# Substitutions in a nanobody directed at an acyl carrier protein

The target is an acyl carrier protein from Sphingomonadaceae, possibly one domain of a longer chain; the binder is a nanobody.

Target sequence: MTPADRTRRILREHLGVDAEQLTDDAHLADDLGADSLDPVELALAVEDEFSITVTDDETAACTTVGDWIKLVEGRVG

Starting nanobody sequence: EVQLVESGGGLVQPGGSLRLSCAASGRTDSIYILAWFRQAPGQEREFVAGIKVSNGNTLYADSVRGRFTNSRDNSKNTLYLQMNSLRAEDTAVYYCAARVERSYLGREAEETYDYWGQGTLVTVSS

Computed backbone of the complex, before any changes:
């Protein structure tokens, strides 16, 4: 699976949404029902999956599915 | 101190339907996710569906999506699993489970579920 596919799986499994809802421009809070603690938990899941470090500032900047994918893609290599 | 009791299991023909119930009691206000898992003979227990109590978002395993519906009756603290278009491979003991703490692990991670029912057997056979 590509890093983008693995990131979408994490989002799907954590947020409890259908894969069709995980468009790049989907807003985690507004479109996918994320609460204020979900980004912190998603950062931990991403760190665990990819063996990377995600800062609090980077987490706060990720408001869409696309933001999370770009973050991961920029770190894996 | 959450207790979960499943009911509704039984024998059903392929293509048939069955509705499972899970009654939750005790400290039910602490429940974060209510879920169904199942275990077929000789297999590991696998996730079926899970609902986040606060917003109703439901994750389904790929093998049941489109056939099973997870729902909740808030007034009775009861989780339901409506199973349609049943197949022989759906034969299993079905367990209700509750997660009372947040976790960064996804809803399928059975190790994060704190309370489990005793299970109800579903047999799909002609």
């Amino acid at each position: 699976m590509t890093p983008a596919d693995r990131t979408r799986r994490i989002l799907r499994e954590h947020l409890g949404v259908d894969a069709e809802q995980l468009t790049d421009d989907a807003h985690l809070a507004d479109d996918l029902g994320a609460d204020s603690l979900d980004p912190v938990e998603l950062a931990l899941a991403v760190e665990d999956e990819f063996s990377i470090t995600v800062t609090d500032d980077e987490t706060a900047a990720c408001t869409t599915v696309g933001d999370w994918i770009k973050l991961v893609e920029g770190r894996v290599g | 101190e959450v207790q979960l009791v499943e009911s509704g299991g039984g024998l059903v023909q392929p293509g048939g339907s069955l509705r499972l119930s899970c009654a939750a009691s005790g400290r039910t206000d602490s429940i974060y996710i209510l879920a169904w898992f199942r275990q077929a003979p000789g297999q590991e227990r696998e996730f079926v569906a899970g609902i986040k109590v606060s917003n109703g978002n439901t994750l389904y395993a790929d093998s049941v999506r489109g056939r099973f519906t997870n729902s909740r009756d808030n007034s009775k603290n009861t989780l339901y699993l409506q199973m349609n278009s049943l197949r022989a491979e759906d034969t299993a003991v079905y367990y209700c489970a509750a997660r009372v703490e947040r976790s960064y692990l996804g809803r399928e991670a059975e190790e994060t579920y704190d309370y489990w029912g005793q299970g109800t057997l579903v047999t799909v056979s002609s």

Structures and binding effects alike are computed predictions, not measurements. Residues are numbered sequentially along each chain as shown, not by an antibody numbering scheme.

1. The first design carries p.Arg107Thr, in the third binding loop (CDR3) of the nanobody. In the starting design, Arg107 shares a backbone-to-backbone hydrogen bond with target Glu13, and its side chain bonds to the backbone of target Leu15. Predicted affinity is higher with threonine, and this design becomes the running best. Thr107 keeps the backbone pairing, while its shorter side chain now bonds to the backbone of Glu13 instead of Leu15. Elsewhere, binder Lys52 gives up its salt bridges with target Asp35 and Asp38 and bonds to the backbone of target His14. This exchange of contacts does not clearly explain the gain.

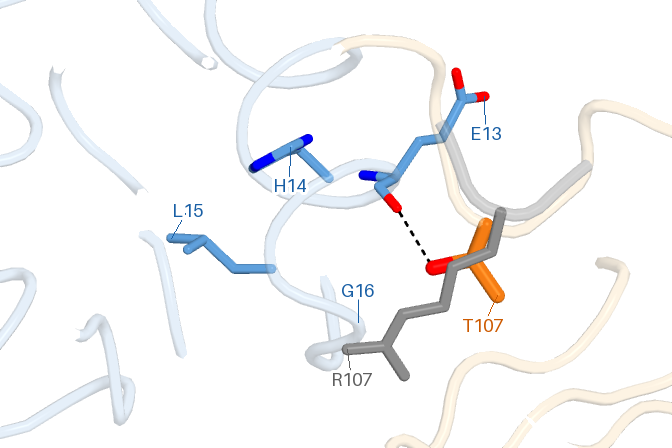
Close-up of p.Arg107Thr, with the old side chain in gray, the new one in orange and target residues Glu13, His14, Leu15 and Gly16 in blue. The close-ups each come from a single predicted structure, whose polar contacts are dashed; a bond that most other predictions lack is treated as absent in the text.

2. The next substitution, p.Thr58His, lies in the second binding loop (CDR2). Thr58 pairs backbone to backbone with target Gly16, in the loop that follows the target's first helix. The histidine design is much less likely to bind, by the model, and the running best stays in place. The backbone hydrogen bond survives, but the neighboring binder residue Leu59 no longer rests against target Glu13. Histidine is larger than threonine, so crowding that disturbs this neighbor is a plausible reason.

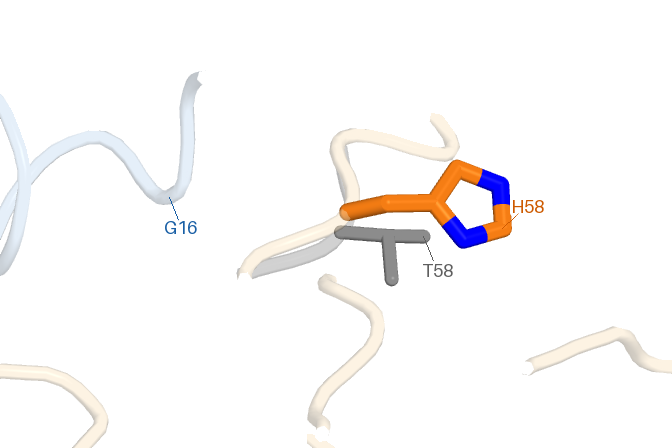
Close-up of p.Thr58His, with target residue Gly16.

3. Also in CDR2, p.Asn55Ser replaces a side chain that hydrogen-bonds to the backbone of target Gly33, in a loop. The serine design is expected to be a weaker binder than the running best, which is retained. Ser55 has only a marginal contact with Gly33, and the hydrogen bond is gone. Binder Lys52 recovers a salt bridge with target Asp38, but this does not offset the predicted loss. Serine is polar too, but shorter, and probably cannot replace the longer amide side chain here.

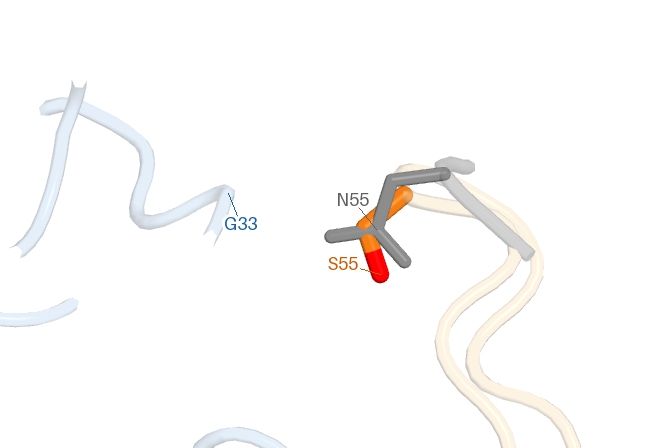
Close-up of p.Asn55Ser, with target residue Gly33.

4. The fourth design tests p.Leu105Ile in CDR3, an exchange between two greasy side chains of equal size but different branching. Leu105 makes only slight contact with target His14. The isoleucine version is predicted to be deleterious, and the running best does not change. Ile105 has no lasting contact with the target. Around it, binder Asn57 loses its packing against target Gly16, while Leu59 and Glu108 lose theirs against Glu13; Glu108 gains a salt bridge with target Arg12. The changed branching may shift the neighboring residues, since the direct contact lost is small.

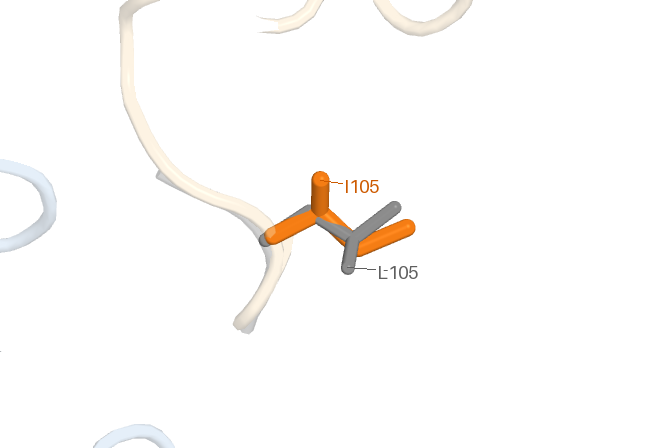
Close-up of p.Leu105Ile, with no target residue close enough to be drawn.

5. In p.Tyr104Arg, a CDR3 aromatic gives way to a long, positively charged side chain. Tyr104 lies against target Glu41, Leu44, Ala45 and Asp48, all on one helix, and its backbone hydrogen-bonds to target His14. By the model, the arginine design is far less likely to bind than the running best, which carries on. Arg104 touches only Leu44, and the backbone bond is absent. Although Glu41 and Asp48 are acidic, no salt bridge forms with either. The added charge apparently does not make up for the lost aromatic surface.

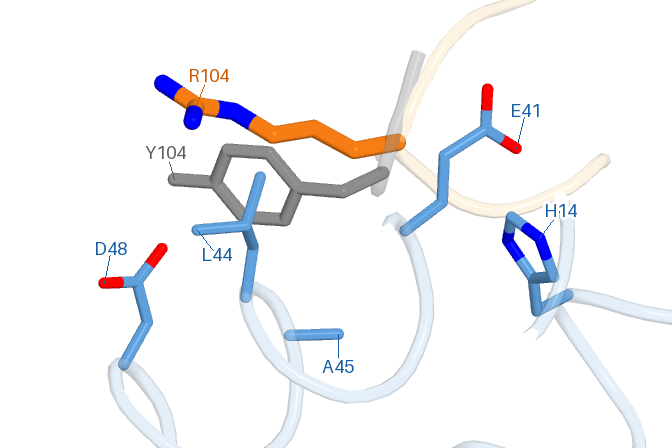
Close-up of p.Tyr104Arg, with target residues His14, Glu41, Leu44, Ala45 and Asp48.

6. The substitution p.Lys52Leu removes a positive charge from CDR2. In the running best, the Lys52 side chain hydrogen-bonds to the backbone of target His14 and rests against Leu15, with the acidic residues Asp35 and Asp38 in the same region. Predicted affinity is far lower for leucine, so lysine stays. The model does not settle on a reliable placement for this variant, so its new contacts cannot be described. Leucine can neither hydrogen-bond through its side chain nor offer a charge to the nearby acids, which probably accounts for much of the loss.

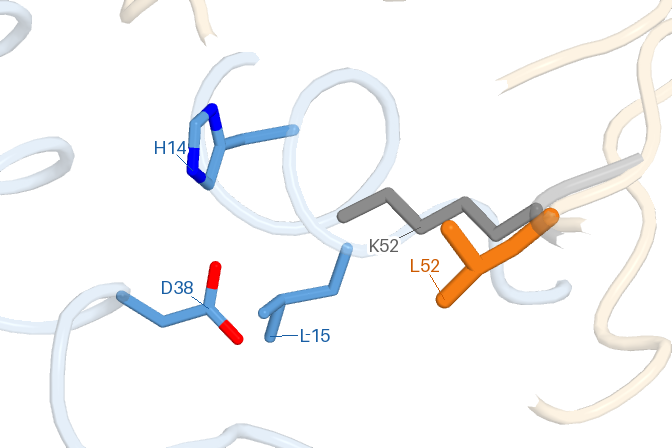
Close-up of p.Lys52Leu, the variant laid onto the earlier design's pose, with target residues His14, Leu15 and Asp38.

7. A subtler change at the CDR3 tyrosine, p.Tyr104Phe, takes away one hydroxyl group and keeps the aromatic ring. The starting contacts are as before: Glu41, Leu44, Ala45 and Asp48 beside the side chain, and a bond from the binder backbone to His14. The phenylalanine design is expected to be a weaker binder, and the running best holds. Phe104 still lies against all four helix residues, but the backbone bond to His14 is missing. Packing alone therefore does not preserve the prediction; the lost polarity may matter beside two acidic residues.

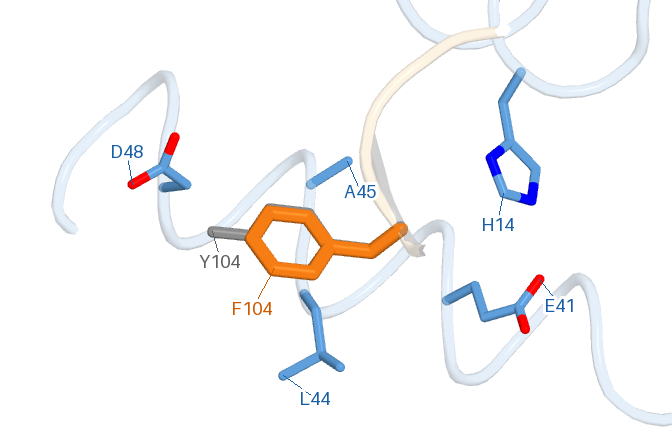
Close-up of p.Tyr104Phe, with target residues His14, Glu41, Leu44, Ala45 and Asp48.

8. Three substitutions come together in p.Tyr32Phe + p.Leu59Gly + p.Tyr104Glu. Tyr32, in the first binding loop (CDR1), just reaches target Asp38; Leu59 rests against Arg12, Glu13 and Gly16; Tyr104 has the helix contacts already described. The combination is much less likely to bind, by the model, and is not carried forward. No dependable arrangement of the complex emerges, so contacts cannot be assigned. Glycine removes a greasy side chain, and glutamate brings negative charge towards Glu41 and Asp48. Either could hurt, but the design does not separate their effects.

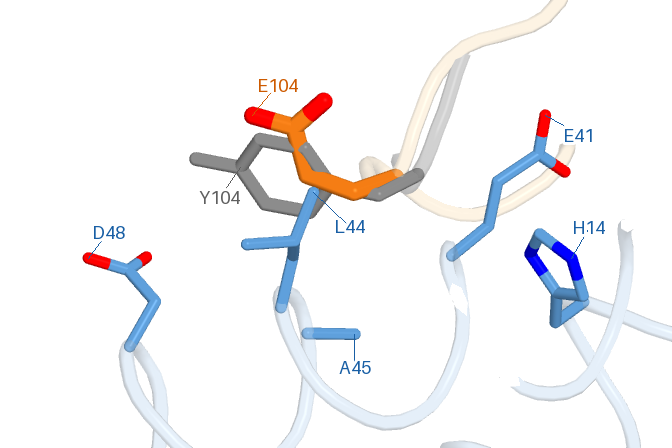
Close-up of p.Tyr104Glu, with target residues His14, Glu41, Leu44, Ala45 and Asp48.

9. Next, p.Tyr104Ala cuts the same tyrosine back to a single methyl group, leaving the rest of the running best intact. The contacts at stake are again the four helix residues and the backbone bond to His14. Alanine is predicted to be deleterious, and tyrosine remains. Ala104 keeps contact with Glu41 and Leu44 but loses Ala45, Asp48 and the backbone bond. The simplest inference is that too little side chain remains to cover this part of the helix.

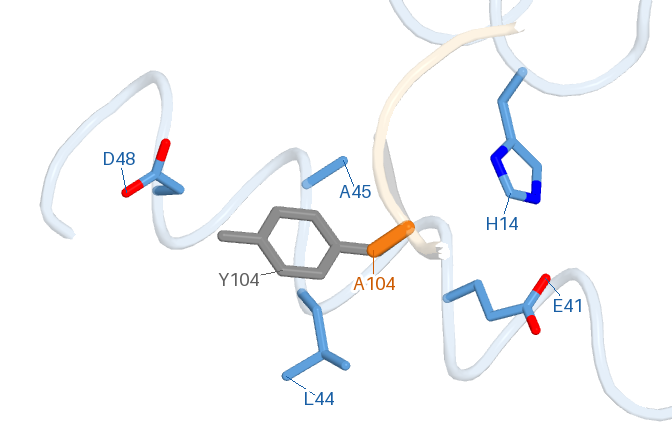
Close-up of p.Tyr104Ala, with target residues His14, Glu41, Leu44, Ala45 and Asp48.

10. The change p.Leu59Val shortens a greasy CDR2 side chain that rests against target Arg12, Glu13 and Gly16. Though conservative, it gives a design expected to be a far weaker binder, and the running best is unchanged. Val59 still meets Arg12 and Gly16 but no longer Glu13. Valine's smaller size probably leaves this contact incomplete, although the loss of one neighbor seems modest beside the size of the predicted drop.

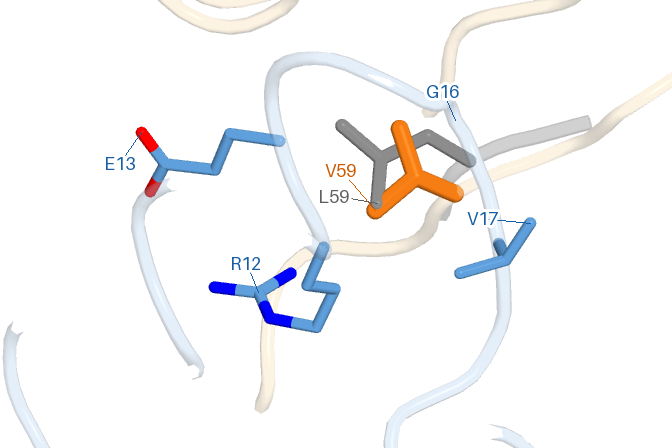
Close-up of p.Leu59Val, with target residues Arg12, Glu13, Gly16 and Val17.

11. With p.Lys52Arg, CDR2 keeps its positive charge but presents it on a different side chain. Lys52 bonds to the backbone of target His14 and rests against Leu15. The arginine design is more likely to bind, by the model, and replaces its predecessor as the running best. Arg52 keeps the hydrogen bond to His14 and adds a salt bridge with Asp38, while the packing on Leu15 is lost. Binder Asp62 also gains a salt bridge with target Arg12. Pairing a positive side chain with an acidic target residue is a likely source of the improvement.

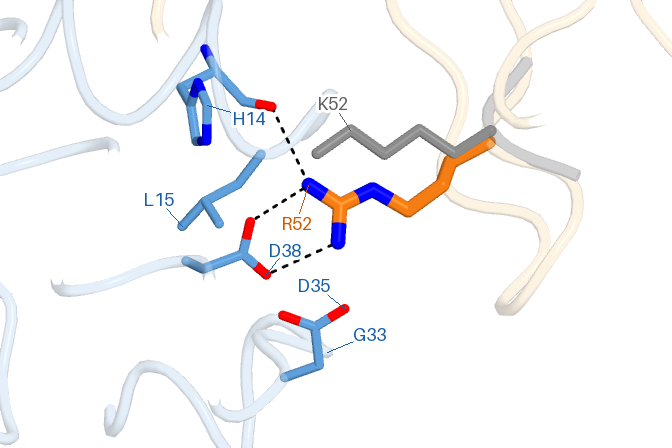
Close-up of p.Lys52Arg, with target residues His14, Leu15, Gly33, Asp35 and Asp38.

12. The CDR2 substitution p.Asn57Tyr puts a large aromatic where a compact polar residue sits. Asn57 hydrogen-bonds through its side chain to the backbones of target Leu15 and Leu32, and lies against Gly16. Predicted affinity falls far below that of the running best, which keeps asparagine. The variant has no trustworthy placement on the target. Tyrosine lacks the amide group and is much bulkier, so it probably fits poorly where asparagine bridges two stretches of the target.

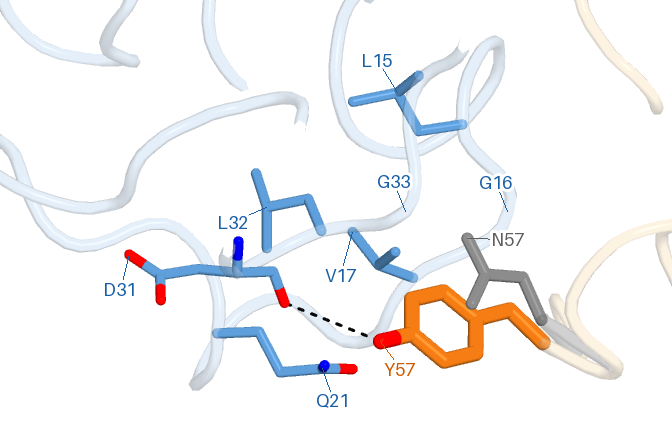
Close-up of p.Asn57Tyr, with target residues Leu15, Gly16, Val17, Gln21, Asp31, Leu32 and Gly33.

13. Three CDR3 changes are combined in p.Arg102Glu + p.Ser103Gly + p.Glu108Asp. Arg102 forms salt bridges with target Asp35, Asp38 and Glu41 and also lies against Leu37. Ser103 makes slight contact with His14 and Glu41, while Glu108 sits beside Glu13, an acid facing an acid. The triple design is predicted to be strongly deleterious, and the running best stands. Its pose is too uncertain to yield new contacts. Reversing the charge at position 102 would set acid against acid and is a plausible contributor, but the three effects remain unseparated.

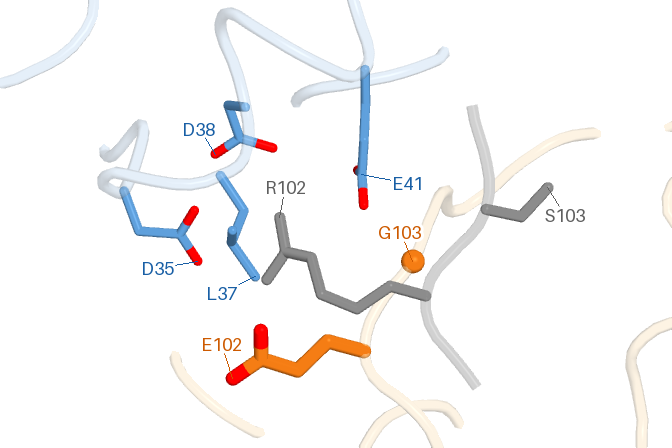
Close-up of p.Arg102Glu and p.Ser103Gly, with target residues Asp35, Leu37, Asp38 and Glu41.

14. Another triple design joins p.Asn57Gly + p.Tyr104His + p.Glu108Pro. Asn57 holds the backbones of Leu15 and Leu32, Tyr104 covers the helix from Glu41 to Asp48, and Glu108 rests against Glu13 despite their shared negative charge. This design is expected to be a much weaker binder, and none of its changes is kept. Gly57 only grazes Gly16. His104 still meets Glu41, Leu44 and Ala45 and gains a hydrogen bond to Asp48; Pro108 remains against Glu13, and binder Arg52 adds a salt bridge with Asp35. Losing the asparagine side chain may outweigh these gains, but the combination cannot prove it.

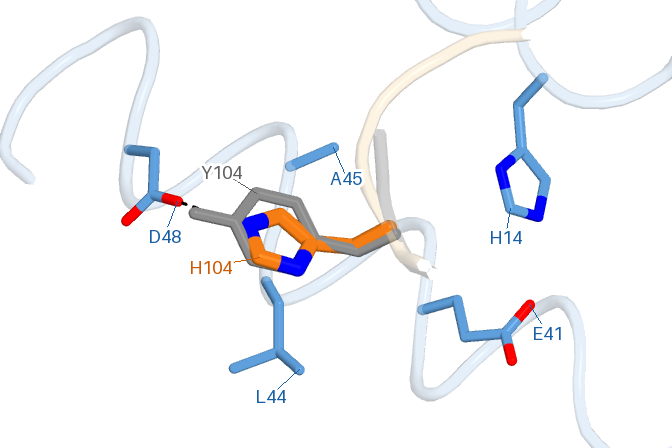
Close-up of p.Tyr104His, with target residues His14, Glu41, Leu44, Ala45 and Asp48.

15. Position 107 returns with p.Thr107His. In the running best, Thr107 pairs with Glu13 backbone to backbone and also bonds to the Glu13 backbone through its side chain. The histidine design is less likely to bind, by the model, so threonine is retained. His107 shows the same two hydrogen bonds, and no other contact is seen to change. The contacts therefore leave this result unexplained.

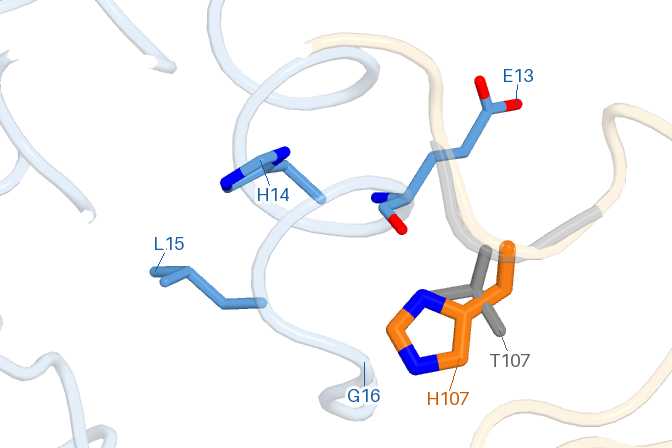
Close-up of p.Thr107His, with target residues Glu13, His14, Leu15 and Gly16.

16. The sixteenth design combines p.Glu101Gly + p.Thr107Trp + p.Glu108Leu, all in CDR3. Glu101 has no lasting target contact, Thr107 makes its two bonds to Glu13, and Glu108 lies against that same acidic residue. Together the substitutions are predicted to be beneficial, and the design becomes the running best. Trp107 keeps the backbone pairing, spreads over Glu13, His14, Leu15 and Gly16, and bonds through its side chain to the His14 backbone. Leu108 stays against Glu13 without the negative charge. Arg52 adds a salt bridge with Asp35 but gives up its bond to His14. The broad tryptophan contact and the removal of like charge both offer plausible reasons, with no way to divide the credit.

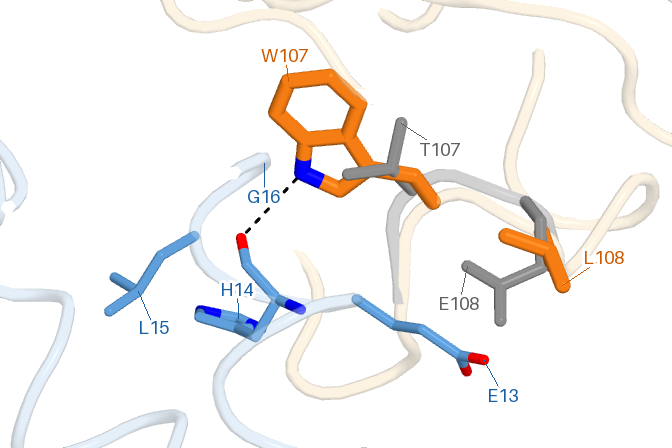
Close-up of p.Thr107Trp and p.Glu108Leu, with target residues Glu13, His14, Leu15 and Gly16.

17. The CDR3 combination p.Arg102Glu + p.Tyr104Asp + p.Gly106Leu alters two residues with extensive contacts and one with few. Arg102 bridges to Asp35, Asp38 and Glu41, Tyr104 lies along the helix to Asp48, and Gly106 lightly touches Glu13 and His14. Predicted affinity is far lower, and the running best is kept. The model gives no reliable position for the altered loop. Two new negative charges near an acidic surface are a likely problem, though the leucine's share is unknown.

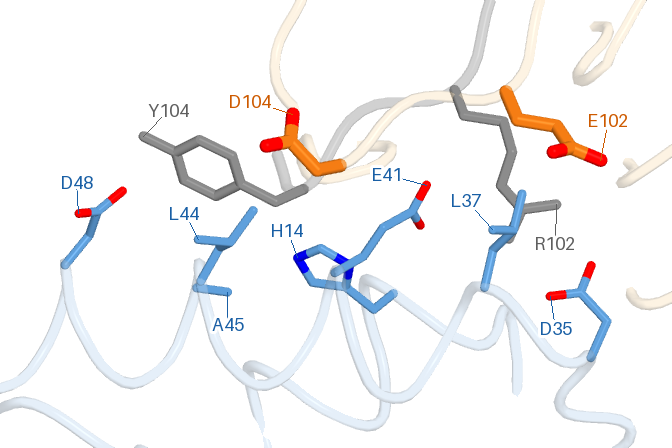
Close-up of p.Tyr104Asp and p.Arg102Glu, with target residues His14, Asp35, Leu37, Glu41, Leu44, Ala45 and Asp48.

18. Last comes p.Ser103Thr, which adds a methyl group to a small CDR3 residue with slight contact to His14 and Glu41. It is predicted to be neutral, and serine stays in the running best. Thr103 makes the same slight contacts. Both residues are small and carry a hydroxyl, which fits the absence of a clear effect.

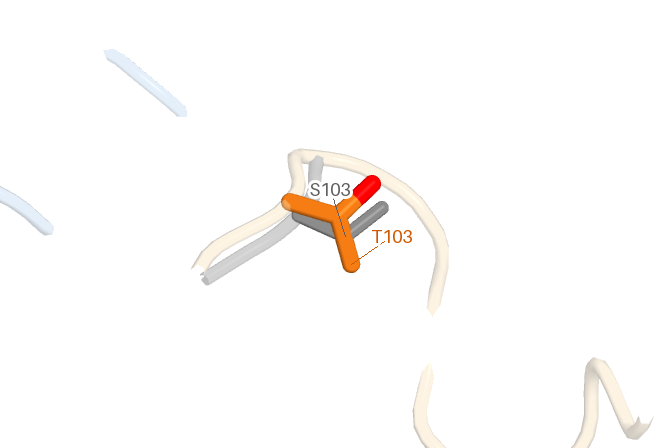
Close-up of p.Ser103Thr, with no target residue close enough to be drawn.

The overall best is the sixteenth design, which carries p.Lys52Arg + p.Glu101Gly + p.Arg107Trp + p.Glu108Leu relative to the start. It is expected to be a far stronger binder than the starting nanobody, and its interface is predicted with confidence.

Final nanobody sequence: EVQLVESGGGLVQPGGSLRLSCAASGRTDSIYILAWFRQAPGQEREFVAGIRVSNGNTLYADSVRGRFTNSRDNSKNTLYLQMNSLRAEDTAVYYCAARVGRSYLGWLAEETYDYWGQGTLVTVSS

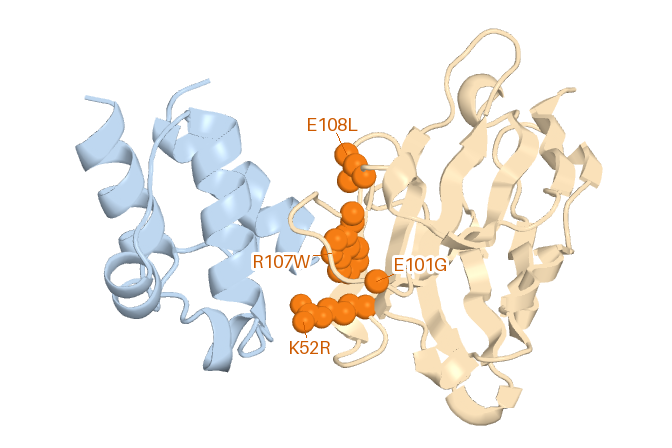
The whole final complex, with the target in pale blue, the binder in pale orange and the side chains that differ from the start as orange spheres.

What this target wants, so far as the predictions show, is positive charge facing its acidic patch and close-fitting side chains around it. At position 52, arginine is favored over lysine, and leucine is strongly disfavored; in the final design Arg52 bridges to target Asp35 and Asp38. Arg102 reaches the same two acids and Glu41. Both designs that make it glutamate fare far worse, but each contains other changes.

Position 104 favors tyrosine. Phenylalanine, alanine and arginine are each predicted to be worse when tested alone, so neither an aromatic ring nor a positive charge is enough by itself. Histidine, glutamate and aspartate appear only in losing combinations; the two acids are best avoided beside Glu41 and Asp48.

In CDR2, the predictions favor Asn55 and Asn57 for their side-chain bonds to the target backbone, Thr58 over the bulkier histidine, and Leu59 over the shorter valine. In CDR3, Leu105 is preferred to isoleucine. Position 107 favors threonine over arginine or histidine, and tryptophan does well alongside Gly101 and Leu108, though its separate contribution is untested. A greasy residue at 108 avoids placing an acid beside target Glu13, with the same caution. Position 103 accepts serine or threonine about equally.